# Nanobody substitutions against a DUF4440 domain-containing protein

The target is a DUF4440 domain-containing protein from Gammaproteobacteria.

Target sequence: MVSHTSKLCLQEAVNAASLQWQDAFNDGDARACAALYEEDAIMHAIPFGIYCGRETIQSFWQQLIKDGFSDITYLNTNIKVINEQQAVLTANWIMNKASGVIHKEMWVKQDDGSVKLSEDHFEAV

Starting nanobody, numbered sequentially along the chain: QVQLQESGGGLVQAGGSLRLSCTASGRTSGVYIVGWFRQAPGKDREFVAAINLTFGSTDNAGSVKGRFTISRDNAKNTVYLQMNSLKPEDTAVYYCAAGGRLLGYGPDDYDYWGQGTQVTVSS

This is the structural model for those sequences.
């Protein structure tokens, strides 16, 4: 098996999942956003706090959507494959009324072949 | 569309306390950040503190950390700046500002401004 091929497949899956998350947020669908996190994921949302678990993360995104924040786009996205199961995404992001950086999105391959976030560390500026 | 009115300024001795109030009126939908800035004579307007109305998080300039606390009363559409352990260098006109961004550290991040209230700290 070629390690290069496995790396490309994981990068493509993470890129697709990241776009899926962005589309869900921009559609105002906090449940769909949260579905891309592992059940026990940890989100560090600077400066707002630490949010543990899929349900709490959903509530965070729901509140932001309710307050009219929308139109998120990632810029300068970089996806670094760590191993066959894990990749780290970094980027900048902008939306209608906020901007910031993604310090670390840890994307983890699931048993069914999909990818989900185990850790999401971002900062609004 | 949003009107901001500061109050609570005045003359105080060094080491004393004041509480500033900023009351919003008009159409406040779409306001998610409220901040305090100050301007001493001959100086630029500088950031003092801000509160995010979506999540309740606050931030303070380094020069006032531990001495100033920003808080809010949503029922009164009012944001407060509690100023303790005041020093002569805190003397300035204090301005309340509001905007629709999630965070704001510079004047350009804010859309609405009050007229200002004078705080004078004597030795």
């Amino acid at each position: 098996m070629v390690s290069h091929t496995s790396k490309l497949c994981l990068q493509e899956a993470v890129n697709a999942a990241s776009l899926q998350w962005q589309d869900a947020f921009n559609d105002g669908d906090a449940r769909a956003c949260a579905a891309l996190y592992e059940e026990d994921a940890i989100m560090h949302a600077i400066p707002f706090g630490i949010y543990c678990g899929r349900e709490t993360i959903q509530s965070f995104w729901q509140q932001l959507i309710k307050d009219g924040f929308s139109d998120i786009t990632y810029l300068n996205t970089n996806i670094k494959v760590i191993n066959e199961q894990q990749a780290v995404l970094t980027a900048n992001w902008i939306m209608n009324k906020a901007s910031g950086v993604i310090h670390k999105e840890m994307w983890v391959k699931q048993d069914d072949g999909s990818v989900k976030l185990s850790e999401d560390h971002f900062e609004a500026v | 569309q949003v009107q901001l009115q500061e109050s609570g300024g005045g003359l105080v001795q060094a080491g004393g306390s004041l509480r500033l109030s900023c009351t919003a009126s008009g159409r406040t939908s779409g306001v998610y950040i409220v901040g305090w800035f100050r301007q001493a004579p001959g100086k630029d307007r500088e950031f003092v503190a801000a509160i995010n109305l979506t999540f309740g998080s606050t931030d303070n300039a380094g020069s006032v950390k531990g001495r100033f606390t920003i808080s809010r009363d949503n029922a009164k559409n009012t944001v407060y700046l509690q100023m303790n352990s005041l020093k002569p260098e805190d003397t300035a006109v204090y301005y309340c500002a509001a905007g629709g961004r999630l965070l704001g550290y510079g004047p350009d991040d804010y859309d609405y401004w009050g007229q200002g209230t004078q705080v004078t700290v004597s030795s």

All structures and binding effects described here are computed, and however plausible, none has been measured.

## Binder loops facing target F48 and F69

The first variant carries L102->I in CDR3, where leucine lies against target F48, L64, F69 and A98 and forms a backbone-to-backbone hydrogen bond with K97. It underperforms the starting design in silico and cannot be placed reliably on the target. Isoleucine is equally hydrophobic, so the difficulty is probably shape, since it branches closer to the backbone.

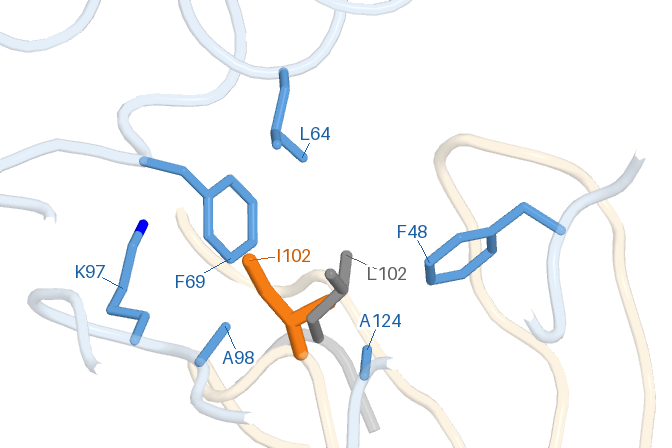
L102->I overlaid on the earlier pose, with the old side chain in gray, the new one in orange and target residues, including F48, L64 and F69, in blue. The close-ups each come from a single predicted structure, whose polar contacts are dashed; the discussion ignores those that don't recur across predictions.

In CDR1, Y32->D replaces a tyrosine that rests on target D67 and F69 and hydrogen-bonds to the D67 backbone. This variant ranks lower, and its binding mode is uncertain. Aspartate lacks the ring and its reach, and may also be repelled by target D67.

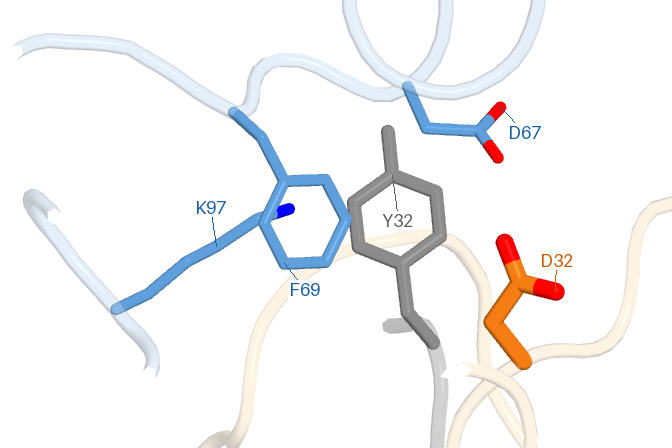
Y32->D beside target D67, F69 and K97.

N52->V alters a CDR2 asparagine that only grazes target F48. The result is a predicted loss, with no dependable model of the complex. So slight a contact explains little, but the polar amide may help to organize the binder's own loop.

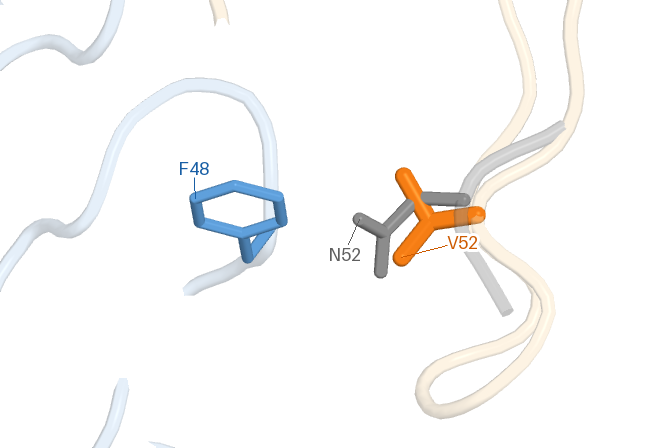
N52->V overlaid on the earlier pose near target F48.

Binder G100, in CDR3, makes marginal contact with target F69 and K97. With G100->V, the design is inferior by the score and its placement is unresolved. The loop may need glycine's conformational freedom, or there may be no room for a side chain.

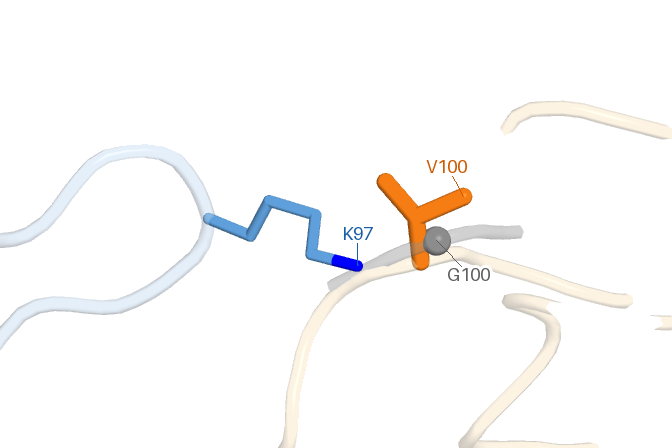
G100->V next to target K97.

N52->F puts an aromatic ring in place of the asparagine at the fringe of target F48. It is predicted to be damaging. Stacking of the two rings is conceivable, but no convincing complex emerges, and the larger residue may crowd CDR2.

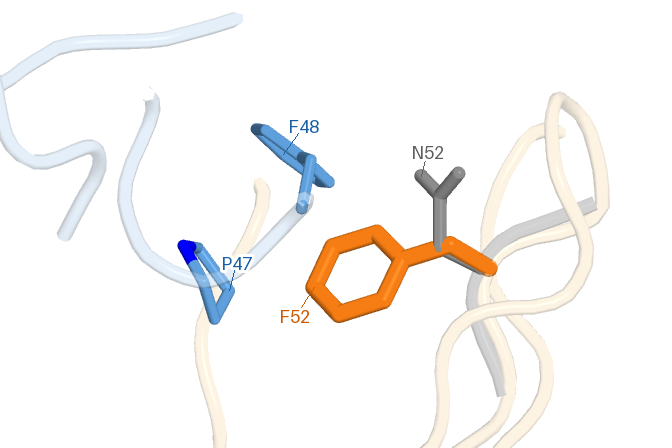
N52->F overlaid on the earlier pose near target P47 and F48.

L102->R exchanges the leucine among target F48, L64, F69 and A98 for a long, charged residue. The variant ranks below the incumbent, still the starting design, and lacks a trustworthy pose. These nonpolar neighbors would offer little compensation for burying a charge.

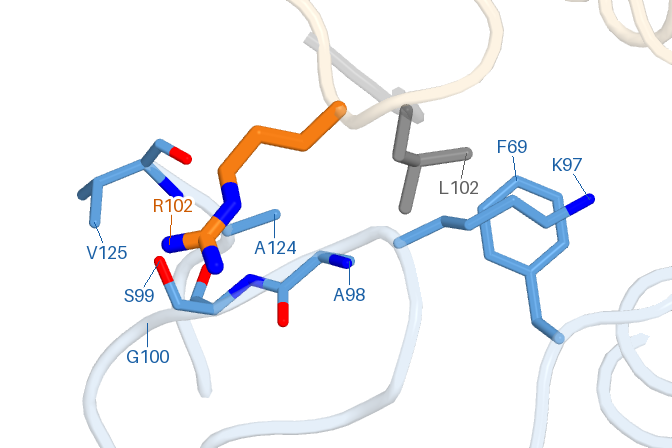
L102->R overlaid on the earlier pose, with target F69, K97, A98 and A124 among its surroundings.

Y32->K brings a positive charge to the position where tyrosine meets target D67 and F69. It underperforms in silico, leaving the orientation of the binder in doubt. Since both charges fare poorly, the tyrosine's flat ring and its hydrogen bond probably matter more than electrostatics.

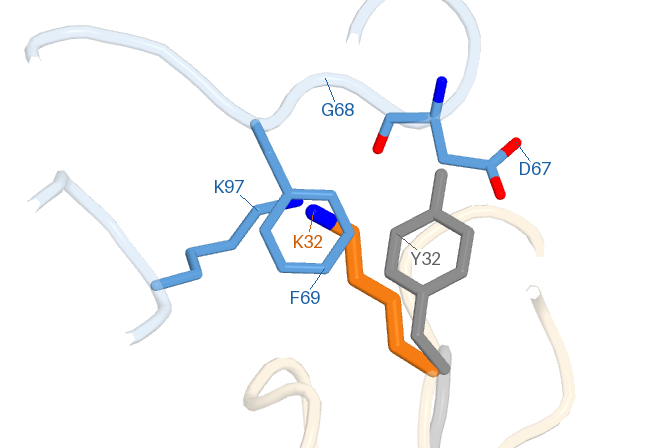
Y32->K overlaid on the earlier pose beside target D67, G68, F69 and K97.

With N52->Y, the asparagine skirting target F48 becomes a ring bearing a hydroxyl. The score places this variant below the incumbent, and the model settles on no clear arrangement. Restoring a polar group is evidently not enough, which suggests that asparagine's particular size and geometry suit the loop.

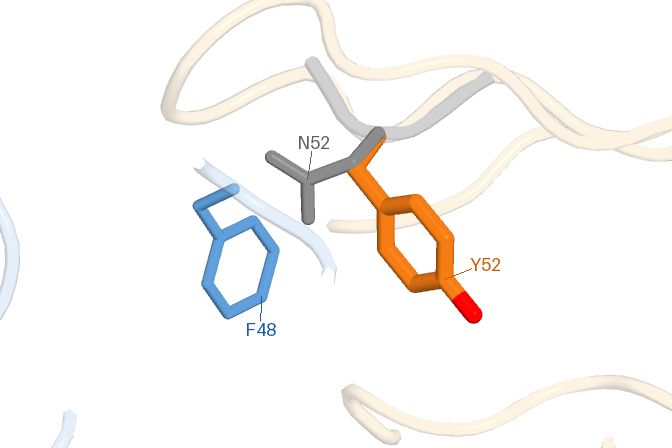
N52->Y overlaid on the earlier pose near target F48.

L102->V shortens the side chain that contacts target F48, L64, F69 and A98. A predicted loss follows, without a well-defined complex. Valine branches early, as isoleucine does, and probably cannot fill this hydrophobic patch as leucine does.

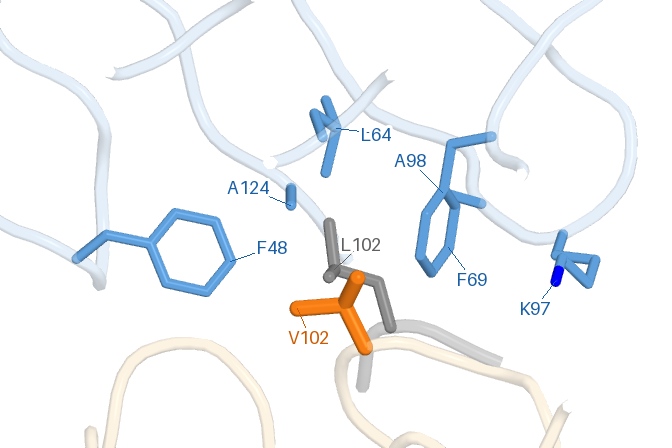
L102->V overlaid on the earlier pose among target F48, L64, F69 and A98.

G100->W installs the largest side chain where the binder's glycine brushes target F69 and K97. The variant ranks lower and has no reliable placement. Together with the valine result, this points to a tight space or to a backbone conformation that favors glycine.

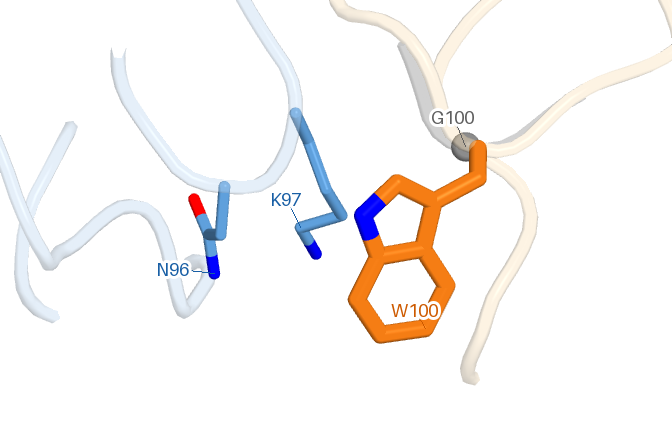
G100->W next to target N96 and K97.

## CDR1 and CDR2 along the target's helical surface

F55->Y adds a hydroxyl to the CDR2 ring nestled among target F48, F60, Q63 and L64. This variant outperforms the starting design by a wide margin in silico and becomes the incumbent. The ring keeps these neighbors and gains hydrogen bonds to the backbone of target F60 and L64. The hydroxyl likely finds polar partners there without sacrificing hydrophobic packing.

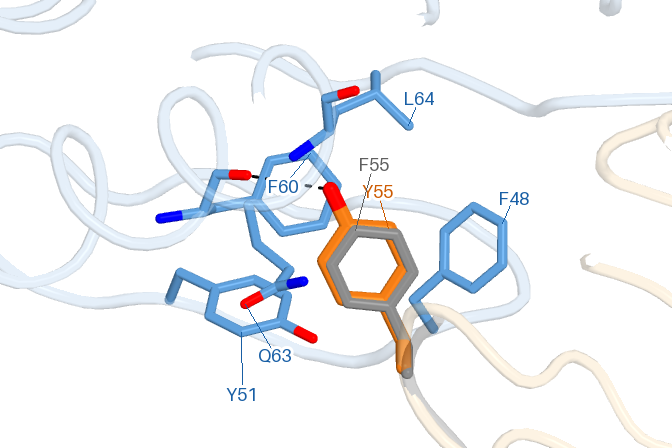
F55->Y among target F48, Y51, F60, Q63 and L64.

On this background, Y32->R replaces the tyrosine that contacts target F69 and bonds to the D67 backbone. It is far inferior by the score, and its binding mode is unresolved. Arginine could in principle pair with target D67, but like the other charged replacements, it apparently cannot reproduce the tyrosine's fit.

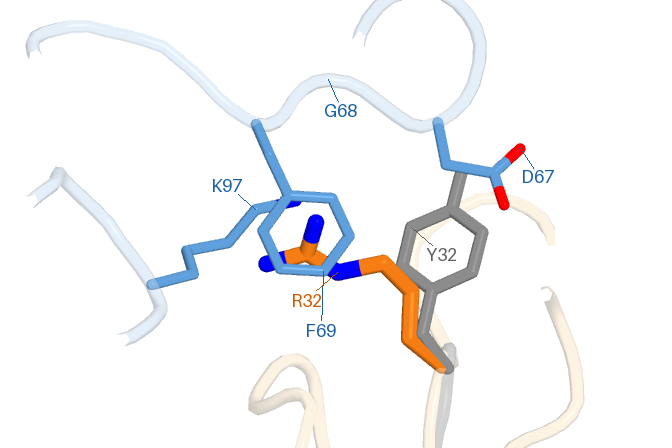
Y32->R overlaid on the earlier pose beside target D67, G68, F69 and K97.

T54->A trims a CDR2 threonine that, in the incumbent, touches target Q63, L64 and D67 and hydrogen-bonds to D67. The predicted loss is large, and no credible pose is found. Alanine gives up both bulk and a hydroxyl, so this variant alone cannot show which matters more.

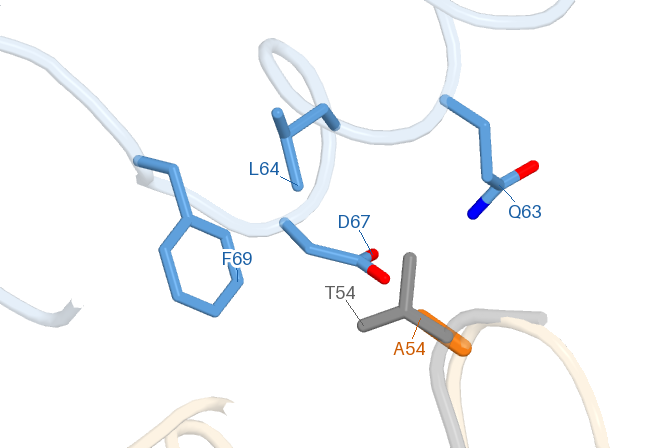
T54->A overlaid on the earlier pose near target Q63, L64, D67 and F69.

## CDR3 and CDR2 across the strand and helix faces

L103->W enlarges a CDR3 residue lying against target P47, F48, A124 and V125. The substitution is predicted to be advantageous and is carried forward with Y55. Tryptophan keeps P47, F48 and A124 but leaves V125. Elsewhere, binder N52 now sits against target F48, and binder R101 against target K97 and A98, while binder T54 loses its packing with target D67 and binder Y55 its hydrogen bond to target L64. The broad indole may suit the proline and phenylalanine rings, although the gain could also come from this wider resettling.

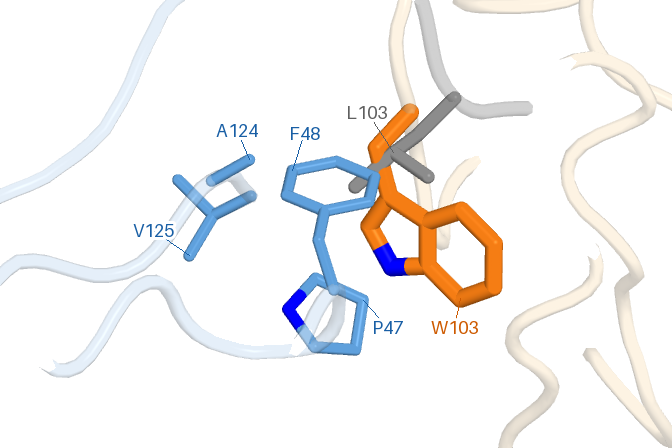
L103->W with target P47, F48, A124 and V125.

Y55->V removes the ring enclosed by target F48, F60, Q63 and L64. The variant ranks far below the incumbent and cannot be positioned with confidence. Valine is probably too short to fill the site, and it has no side-chain group for hydrogen bonding.

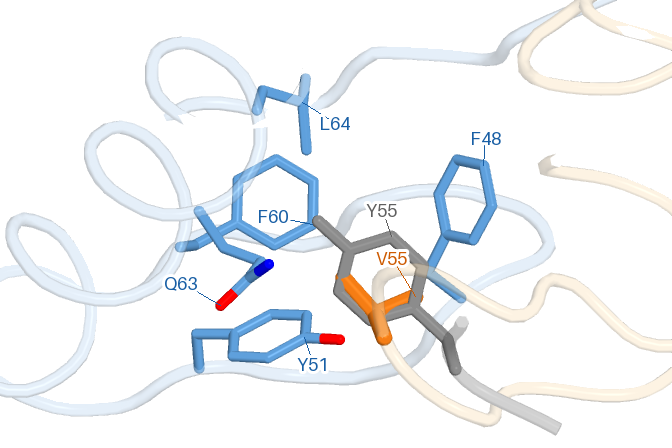
Y55->V among target F48, Y51, F60, Q63 and L64.

T54->I changes a threonine whose only remaining contact in the incumbent is target Q63. It is superior by the score and joins Y55 and W103 in the new incumbent. Isoleucine keeps Q63 and extends to target D67 and F69. Read alongside the alanine variant, this suggests that filling the space matters more than the hydroxyl, at least once W103 is present.

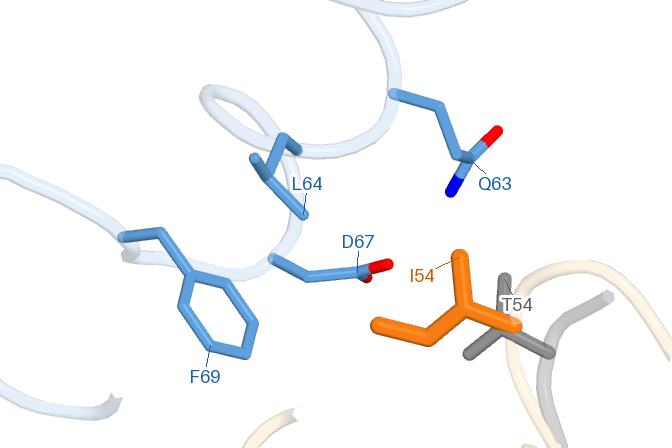
T54->I near target Q63, L64, D67 and F69.

G104->I adds a branched side chain to a CDR3 glycine that just reaches target V125. It is predicted to be severely damaging, and the complex is left poorly defined. The faint contact does not account for this, so a strained loop or a clash is a reasonable guess.

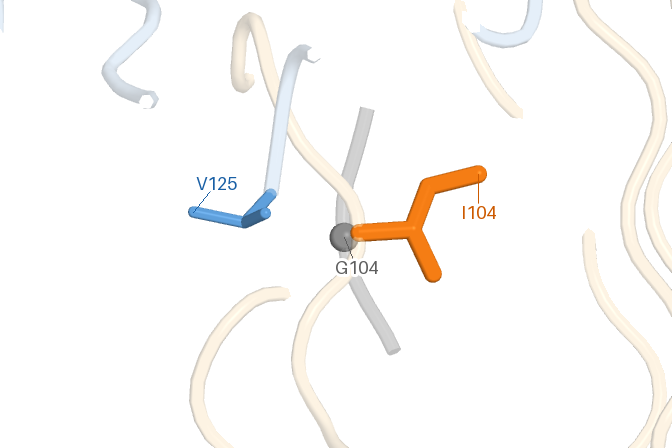
G104->I overlaid on the earlier pose near target V125.

R101->Y replaces a CDR3 arginine that runs along target K97 and A98 and hydrogen-bonds to S99. This variant underperforms the incumbent by a large margin in silico. Tyrosine preserves the contacts with K97 and A98 but not the bond to S99. Arginine's flexible reach and hydrogen-bond donors likely suit this strand better than a rigid ring does.

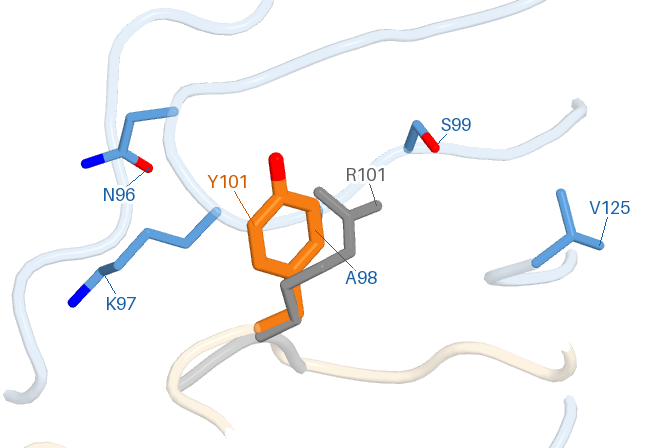
R101->Y beside target N96, K97, A98, S99 and V125.

## The resulting complex

The best design combines F55->Y, L103->W and T54->I. It ranks far higher than the start, and its interface is predicted with confidence.

Final sequence: QVQLQESGGGLVQAGGSLRLSCTASGRTSGVYIVGWFRQAPGKDREFVAAINLIYGSTDNAGSVKGRFTISRDNAKNTVYLQMNSLKPEDTAVYYCAAGGRLWGYGPDDYDYWGQGTQVTVSS

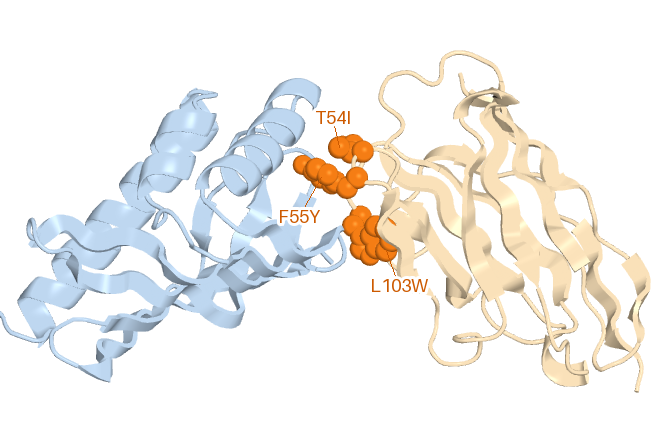
The whole final complex, with the target in pale blue, the binder in pale orange and the side chains that differ from the start as orange spheres.

## What the target wants from a binder

The predictions favor closely fitted nonpolar and aromatic side chains around target F48, L64 and F69, supported by hydrogen bonds to the target's backbone. In CDR2, binder position 55 does best with tyrosine, whose ring fills the site by target F48, F60, Q63 and L64 while bonding to the F60 backbone. Position 54 favors isoleucine, spanning target Q63, D67 and F69. Binder N52 is best left in place against target F48, as is probably the untested S57, which also bonds to the target's P47 backbone. In CDR1, binder Y32 supplies a ring for target F69 and a bond to the D67 backbone.

In CDR3, the models prefer leucine at 102 for the hydrophobic patch, tryptophan at 103 over target P47, F48 and A124, and arginine at 101 to reach target S99.

The predictions argue against charge at binder positions 32 and 102, early branching at 102, small residues at 54 and 55, and tyrosine at 101. They also disfavor every replacement tried for binder N52, G100 and G104, so a residue that makes little contact with this target is not necessarily free to change.